A nanobody against a Serratia YdgH/BhsA/McbA-like protein

A site made of beta strands and a loop, with hydroxyl and amide groups scattered among hydrophobic side chains, poses a mixed chemical problem: a binder has to cover the nonpolar surface without leaving buried polar groups unpaired. The target here, a YdgH/BhsA/McbA-like domain-containing protein from Serratia, presented such a site.

Target sequence: MTLTRTAALLTLLAALSGCGLMTTTPKPPPPPIAGQAQEVTRAQTFGLEKMTTVSALVHGSPMNVEEAIQKKASASGARYYLIIMNSETVVPGQWYSQAILYR

Starting nanobody: QVQLVESGGGLVQPGGRLRLSCAASGFVSSIGLVQWYRQSPGTERELVAAIIMIDGSVDYGDSVKGRFTISRDNAKTTVYLEMNSLKPEDTATYYCSALTRTGNYWGRGTQVTVSS

Modelled complex:
Amino acid sequence: MTLTRTAALLTLLAALSGCGLMTTTPKPPPPPIAGQAQEVTRAQTFGLEKMTTVSALVHGSPMNVEEAIQKKASASGARYYLIIMNSETVVPGQWYSQAILYR
Amino acid sequence: QVQLVESGGGLVQPGGRLRLSCAASGFVSSIGLVQWYRQSPGTERELVAAIIMIDGSVDYGDSVKGRFTISRDNAKTTVYLEMNSLKPEDTATYYCSALTRTGNYWGRGTQVTVSS
């Protein structure tokens, strides 16, 4: 009985350990474009050097705040950016975005 | 997983001043944007002030610009609203909200009453 309970517990723990298969597989970022920062996914950031984090708060649509982020990233000399927040605030039609910039 | 507690409201005469505090606890490092908004019974909520926590950039509603100042402490756990030259129209319940990756959070509010 004791060995059977131990085996069942180890099997259950092994099944729960499957969460490691949900980690992001690294992917190459796109080729750089001069003067234009490009959005990347988290999978594309693993070999990139982090510069800084930027934010934007604009009235309009999600695309307006994403444009503001892209412009800030390009102006900072970043090649890539990862958007980590992109949400409407408590003010209807006002959008907040935050992105990590990469060289 | 952020909790917010507003304080500092009260009764004040026209032309007076108050300082509101919004104390954040829990996963405070996730907070990107803090806003003060206000609401009186039967009205829509009105943006008062906003602060971007990462760089300290601020914005204000038109009705309070020049009279109110939003700021934060060095630890970025408390956001303040300094209210000067208060008017009867400023009477409302004042709420702070925090926008994070996991959602928007707000407190119970604090009452500000401006009356002679």
């Amino acid at each position: 009985m004791t060995l059977t309970r131990t085996a069942a517990l180890l099997t259950l723990l092994a099944a729960l350990s499957g969460c490691g298969l949900m980690t992001t597989t690294p992917k190459p970022p796109p080729p750089p474009i001069a003067g234009q920062a490009q959005e990347v996914t988290r999978a594309q950031t693993f070999g990139l050097e982090k510069m800084t984090t930027v934010s934007a708060l604009v009235h309009g649509s999600p695309m307006n705040v994403e444009e503001a982020i892209q412009k800030k990233a390009s102006a900072s000399g970043a090649r890539y950016y990862l958007i980590i927040m992109n949400s409407e605030t408590v003010v209807p039609g006002q959008w907040y975005s935050q992105a990590i910039l990469y060289r | 997983q952020v909790q917010l507690v507003e304080s500092g409201g009260g009764l004040v005469q026209p032309g007076g001043r108050l300082r509101l505090s919004c104390a954040a606890s829990g996963f405070v490092s996730s907070i990107g944007l803090v806003q003060w908004y206000r609401q009186s019974p039967g009205t829509e909520r009105e943006l008062v002030a906003a602060i971007i926590m990462i760089d300290g950039s601020v914005d204000y509603g038109d009705s309070v610009k020049g009279r109110f100042t939003i700021s934060r402490d060095n630890a970025k756990t408390t956001v303040y609203l300094e209210m000067n030259s208060l008017k009867p129209e400023d009477t409302a319940t004042y709420y702070c909200s925090a926008l994070t990756r996991t959602g928007n959070y707000w407190g119970r509010g604090t009452q500000v009453t401006v009356s002679s």

Residues are numbered sequentially along each chain, with no antibody numbering scheme. Every structure and outcome below came from computation, and none was checked by experiment.

1. The first mutant changed R to K at position 101, in CDR3, where arginine lay against the target's I84 and M85. It ranked worse than the start, which remained the working design. Lysine kept M85 but lost I84 and sat near the target's R42, so reduced packing and charge repulsion may both have contributed.

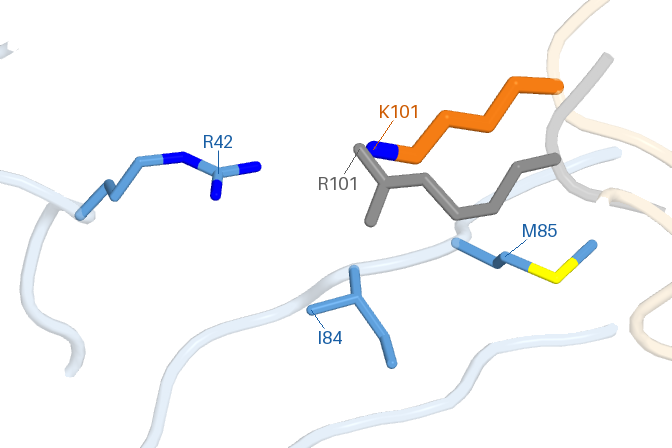
R to K at position 101 with target R42, I84 and M85, showing the old side chain in gray, the new in orange and the target's residues in blue. The close-ups each come from a single predicted structure, whose polar contacts are dashed; a bond that most other predictions lack is treated as absent in the text.

2. In CDR1, S to D at position 30 replaced a serine that only grazed the target's M85. Predicted binding was essentially unchanged, and serine stayed. The aspartate found no steady partner, as might be expected at the rim of an interface.

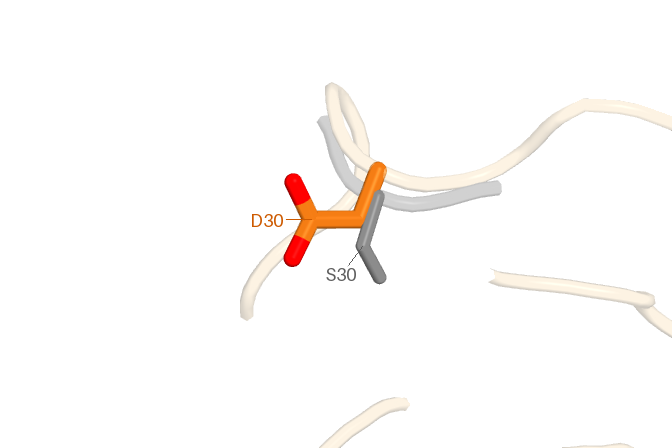
S to D at position 30, with no target residue near enough to draw.

3. The mutation I to D at position 52, in CDR2, replaced a side chain resting on the target's S55 and Y96. It was expected to enhance affinity greatly and entered the working design. Aspartate hydrogen-bonded to both residues while still packing against Y96, and the binder's I54 and L99 gained contacts with target Q98 and M85, respectively. The carboxylate probably satisfied hydroxyls that isoleucine could only cover.

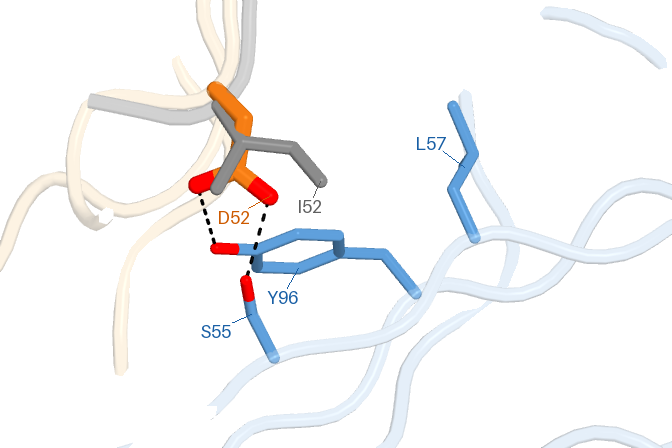
I to D at position 52, with target S55, L57 and Y96.

4. Next came T to Q at position 100, a CDR3 residue that brushed the target's M85. The mutant was less likely to bind, by the model, and was dropped. Glutamine touched M85 just as lightly, and the binder's R45 gained a hydrogen bond to the backbone of target V90, so the contacts did not explain the loss.

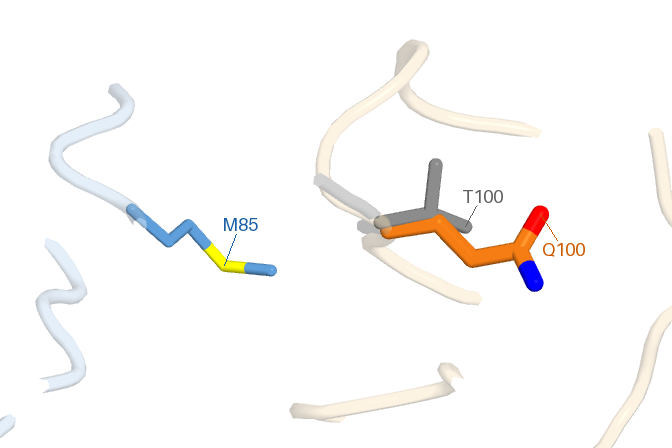
T to Q at position 100, beside target M85.

5. At position 33 in CDR1, L to F altered a residue seated on the target's L57, T89 and Y96. This was predicted to improve binding and was carried forward. Phenylalanine kept the same partners, and its broader ring may have filled the space among them better. Elsewhere, the binder's R45 gained a hydrogen bond to the target's V90 backbone, while its Q35 lost one to target Q94 and CDR3 lost packing on target M85.

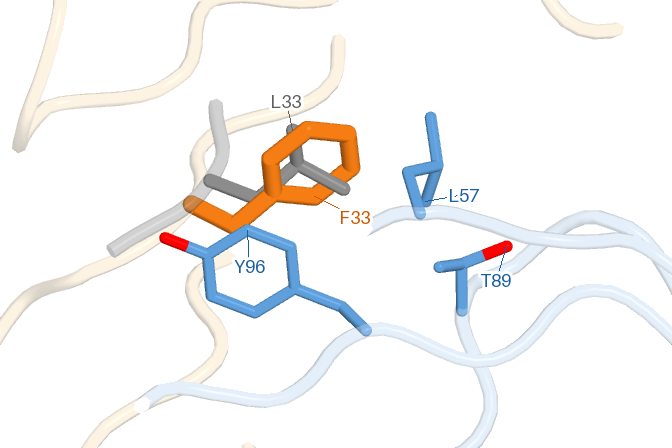
L to F at position 33, with target L57, T89 and Y96.

6. With D to Y at position 52, an aromatic ring replaced the aspartate bonded to the target's S55 and Y96. The mutant ranked far worse, so aspartate was retained. The model could not place this nanobody reliably. Presumably tyrosine was too bulky and could not reproduce the carboxylate's hydrogen bonds.

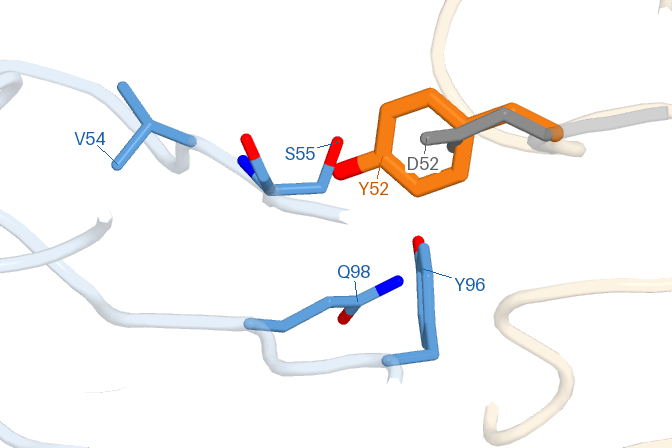
D to Y at position 52, laid onto the earlier design's pose, with target V54, S55, Y96 and Q98.

7. The mutation F to I at position 33 exchanged the ring lying on the target's L57, T89 and Y96 for a beta-branched side chain. A large reduction in affinity was predicted, and phenylalanine stayed. Isoleucine reached L57 and Y96 but not T89, and the binder's Q35 traded its hold on target V90 for hydrogen bonds to T89 and Q94. Since leucine had also reached T89, shape seemed to matter as well as hydrophobicity.

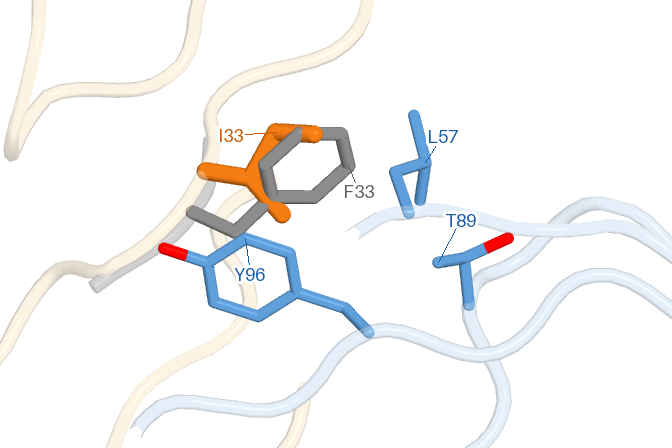
F to I at position 33, with target L57, T89 and Y96.

8. In CDR1, G to T at position 32 added a side chain where the backbone hydrogen-bonded to the target's Y96. It was predicted to impair binding severely and was rejected. The nanobody shifted, with threonine packing on the target's P26 and bonding to its backbone, while the binder's Q35 let go of target T89 and V90. The original pose probably had no room for this side chain.

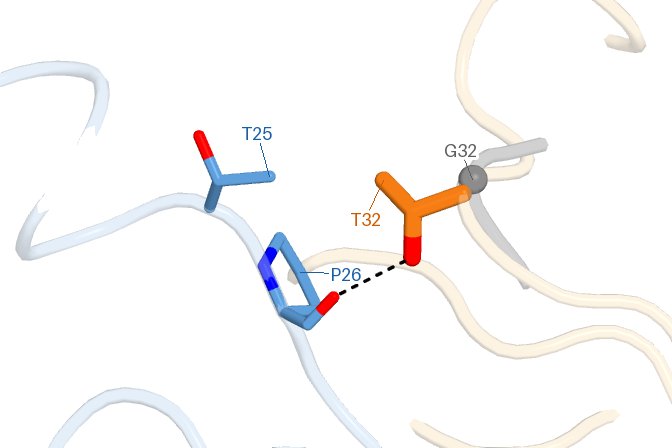
G to T at position 32, with the old binder laid onto the new pose beside target T25 and P26.

9. The mutation I to L at position 54 moved the branch point of a CDR2 side chain that leaned on the target's Q98. This mutant was more likely to bind, by the model, and became the working design. Leucine held Q98 and also reached the target's T53, V54 and S55, while the binder's R101 regained target M85. Branching farther from the backbone apparently suited this strand.

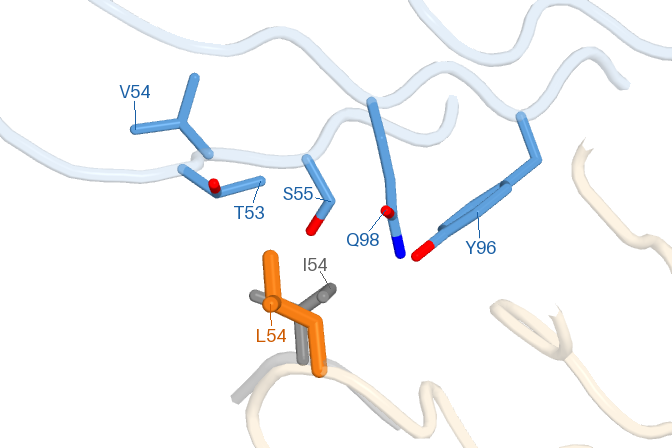
I to L at position 54, with target T53, V54, S55, Y96 and Q98.

10. With L54 now in the binder, D to Y at position 52 was tried again, replacing the partner of the target's S55 and Y96. Expected affinity fell sharply, and the working design stood. Again no dependable pose emerged, suggesting that the nearby leucine had not made tyrosine easier to accommodate.

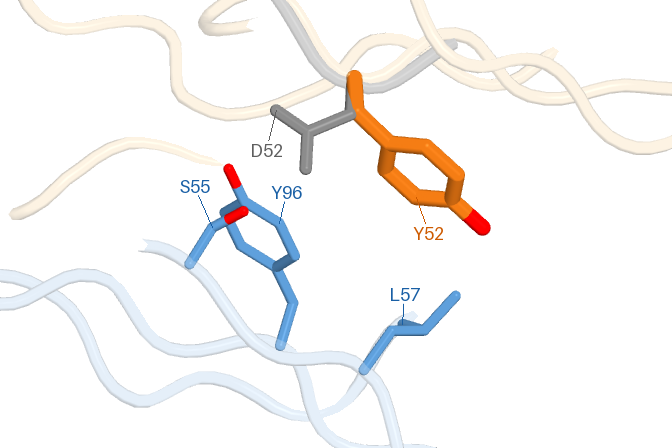
D to Y at position 52, laid onto the earlier design's pose, with target S55, L57 and Y96.

11. In CDR3, L to K at position 99 changed a residue nestled against the target's S87, T89 and Y96. It ranked far worse and was discarded. Lysine hydrogen-bonded to S87 but gave up the leucine's packing. That bond probably could not repay the lost contact and the cost of partly burying a charge.

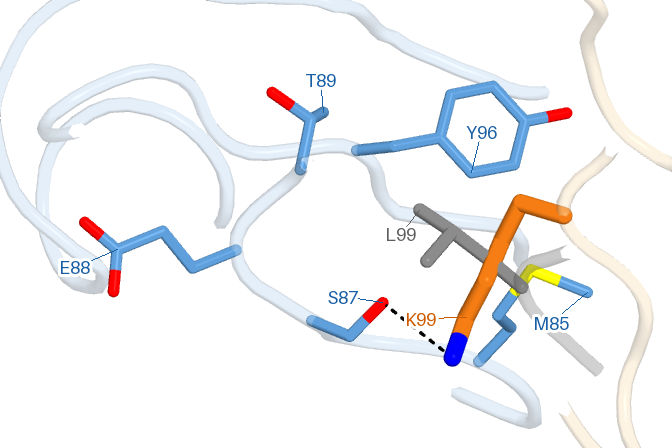
L to K at position 99, with target M85, S87, E88, T89 and Y96.

12. The mutation S to T at position 30 added a methyl group to the serine at the fringe of the target's M85. The ranking hardly moved, and serine was kept. Threonine made the same glancing contact, which, together with the aspartate result, suggested that this position contributed little.

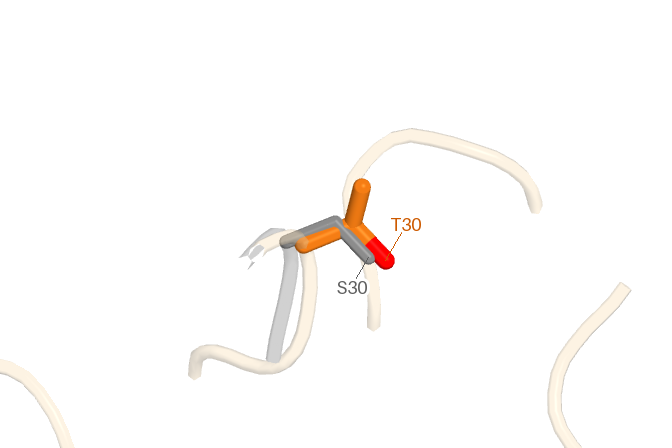
S to T at position 30, with no target residue close enough to show.

13. With G to D at position 32, a carboxylate was added to the residue whose backbone bonded to the target's Y96. By the model, this mutant was far less likely to bind, so glycine remained. Aspartate packed against and hydrogen-bonded to target S55 and Y96, but the pose moved: the binder's F33 and Q35 lost target T89, and Q35 exchanged its bond to the V90 backbone for one to Q94. As with threonine, a side chain here seemed to displace the nanobody.

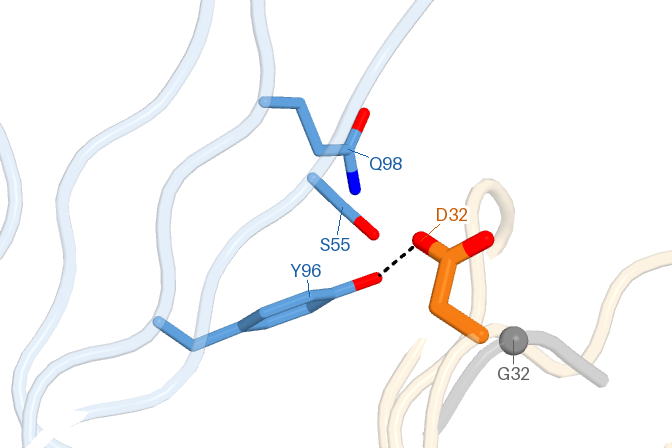
G to D at position 32, with the old binder laid onto the new pose beside target S55, Y96 and Q98.

14. At position 101, R to Q removed the charge from the side chain lying across the target's I84 and M85. Expected affinity was about the same, and arginine stayed. Glutamine touched only M85, as lysine had. Losing I84 thus looked tolerable, and lysine's penalty may have come from where it put its charge, although the two were tried in different backgrounds.

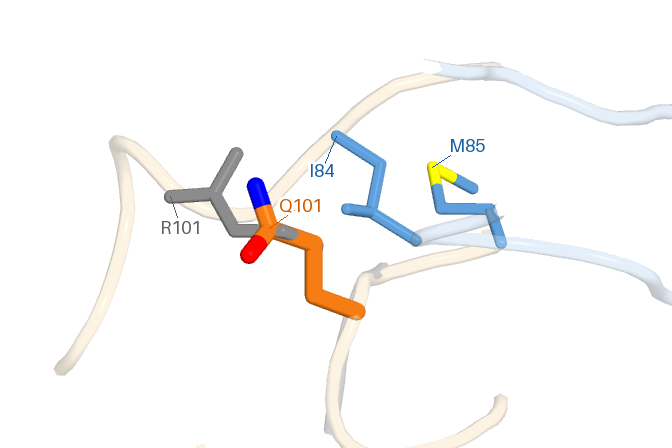
R to Q at position 101, with target I84 and M85.

15. In CDR2, D to F at position 55 replaced an aspartate that skimmed the target's S55. The mutation was predicted to impair binding greatly and was not kept. No reliable pose was found, and the slight original contact did not explain so large an effect. Aspartate may have supported the loop's conformation.

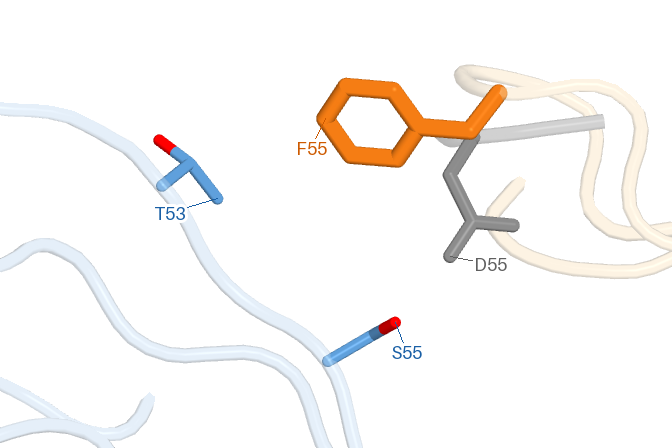
D to F at position 55, laid onto the earlier design's pose, with target T53 and S55.

16. The mutation N to Y at position 104 enlarged a CDR3 residue in marginal contact with the target's S87 and E88. It was expected to reduce affinity, and asparagine was retained. Tyrosine reached the target's V90, but the binder's R101 lost target M85, perhaps because the loop adjusted around the ring.

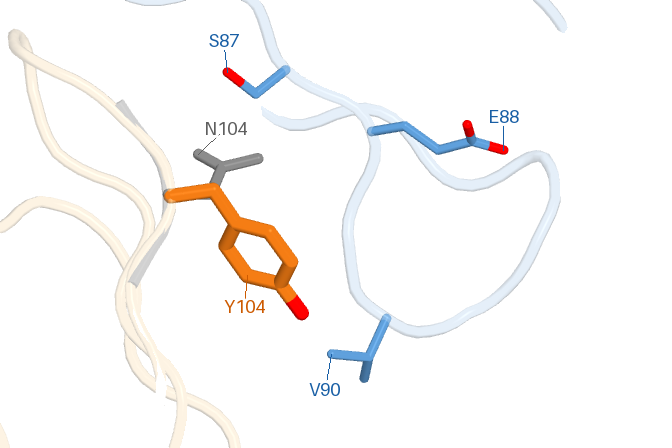
N to Y at position 104, with target S87, E88 and V90.

The best design overall was mutant 9, which combined L to F at position 33, I to D at position 52 and I to L at position 54. It ranked far better than the start, and its interface was predicted with confidence.

Final nanobody: QVQLVESGGGLVQPGGRLRLSCAASGFVSSIGFVQWYRQSPGTERELVAAIDMLDGSVDYGDSVKGRFTISRDNAKTTVYLEMNSLKPEDTATYYCSALTRTGNYWGRGTQVTVSS

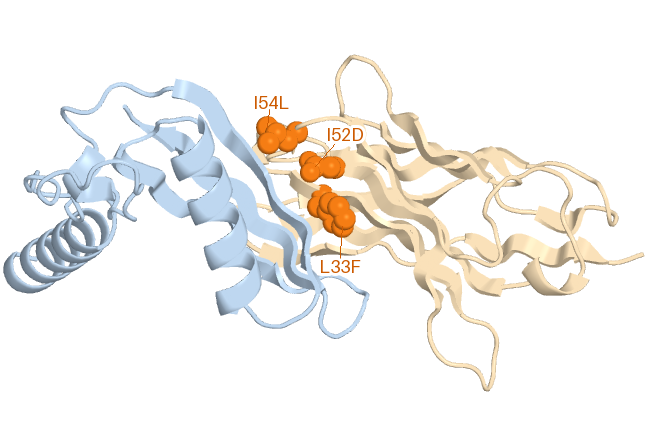
The final complex, with the target in pale blue, the binder in pale orange and the side chains that differ from the start as orange spheres.

The predictions favored a binder organized around the target's Y96. That meant glycine at position 32 for a backbone hydrogen bond, an aromatic ring at 33 spanning target L57, T89 and Y96, a small carboxylate at 52 pairing with target S55 and Y96, and a hydrophobic leucine at 99. Leucine at 54 extended the packing along the strands, while the binder's Q35, Y37 and L47, never varied, held the target's loop from T89 to V91. Position 30 tolerated both substitutions, and 101 accepted arginine or glutamine. The model disfavored side chains at 32, isoleucine at 33, bulky aromatics at 52, 55 and 104, lysine at 99 or 101, and glutamine at 100. New hydrogen bonds did not make up for a displaced pose or lost central packing.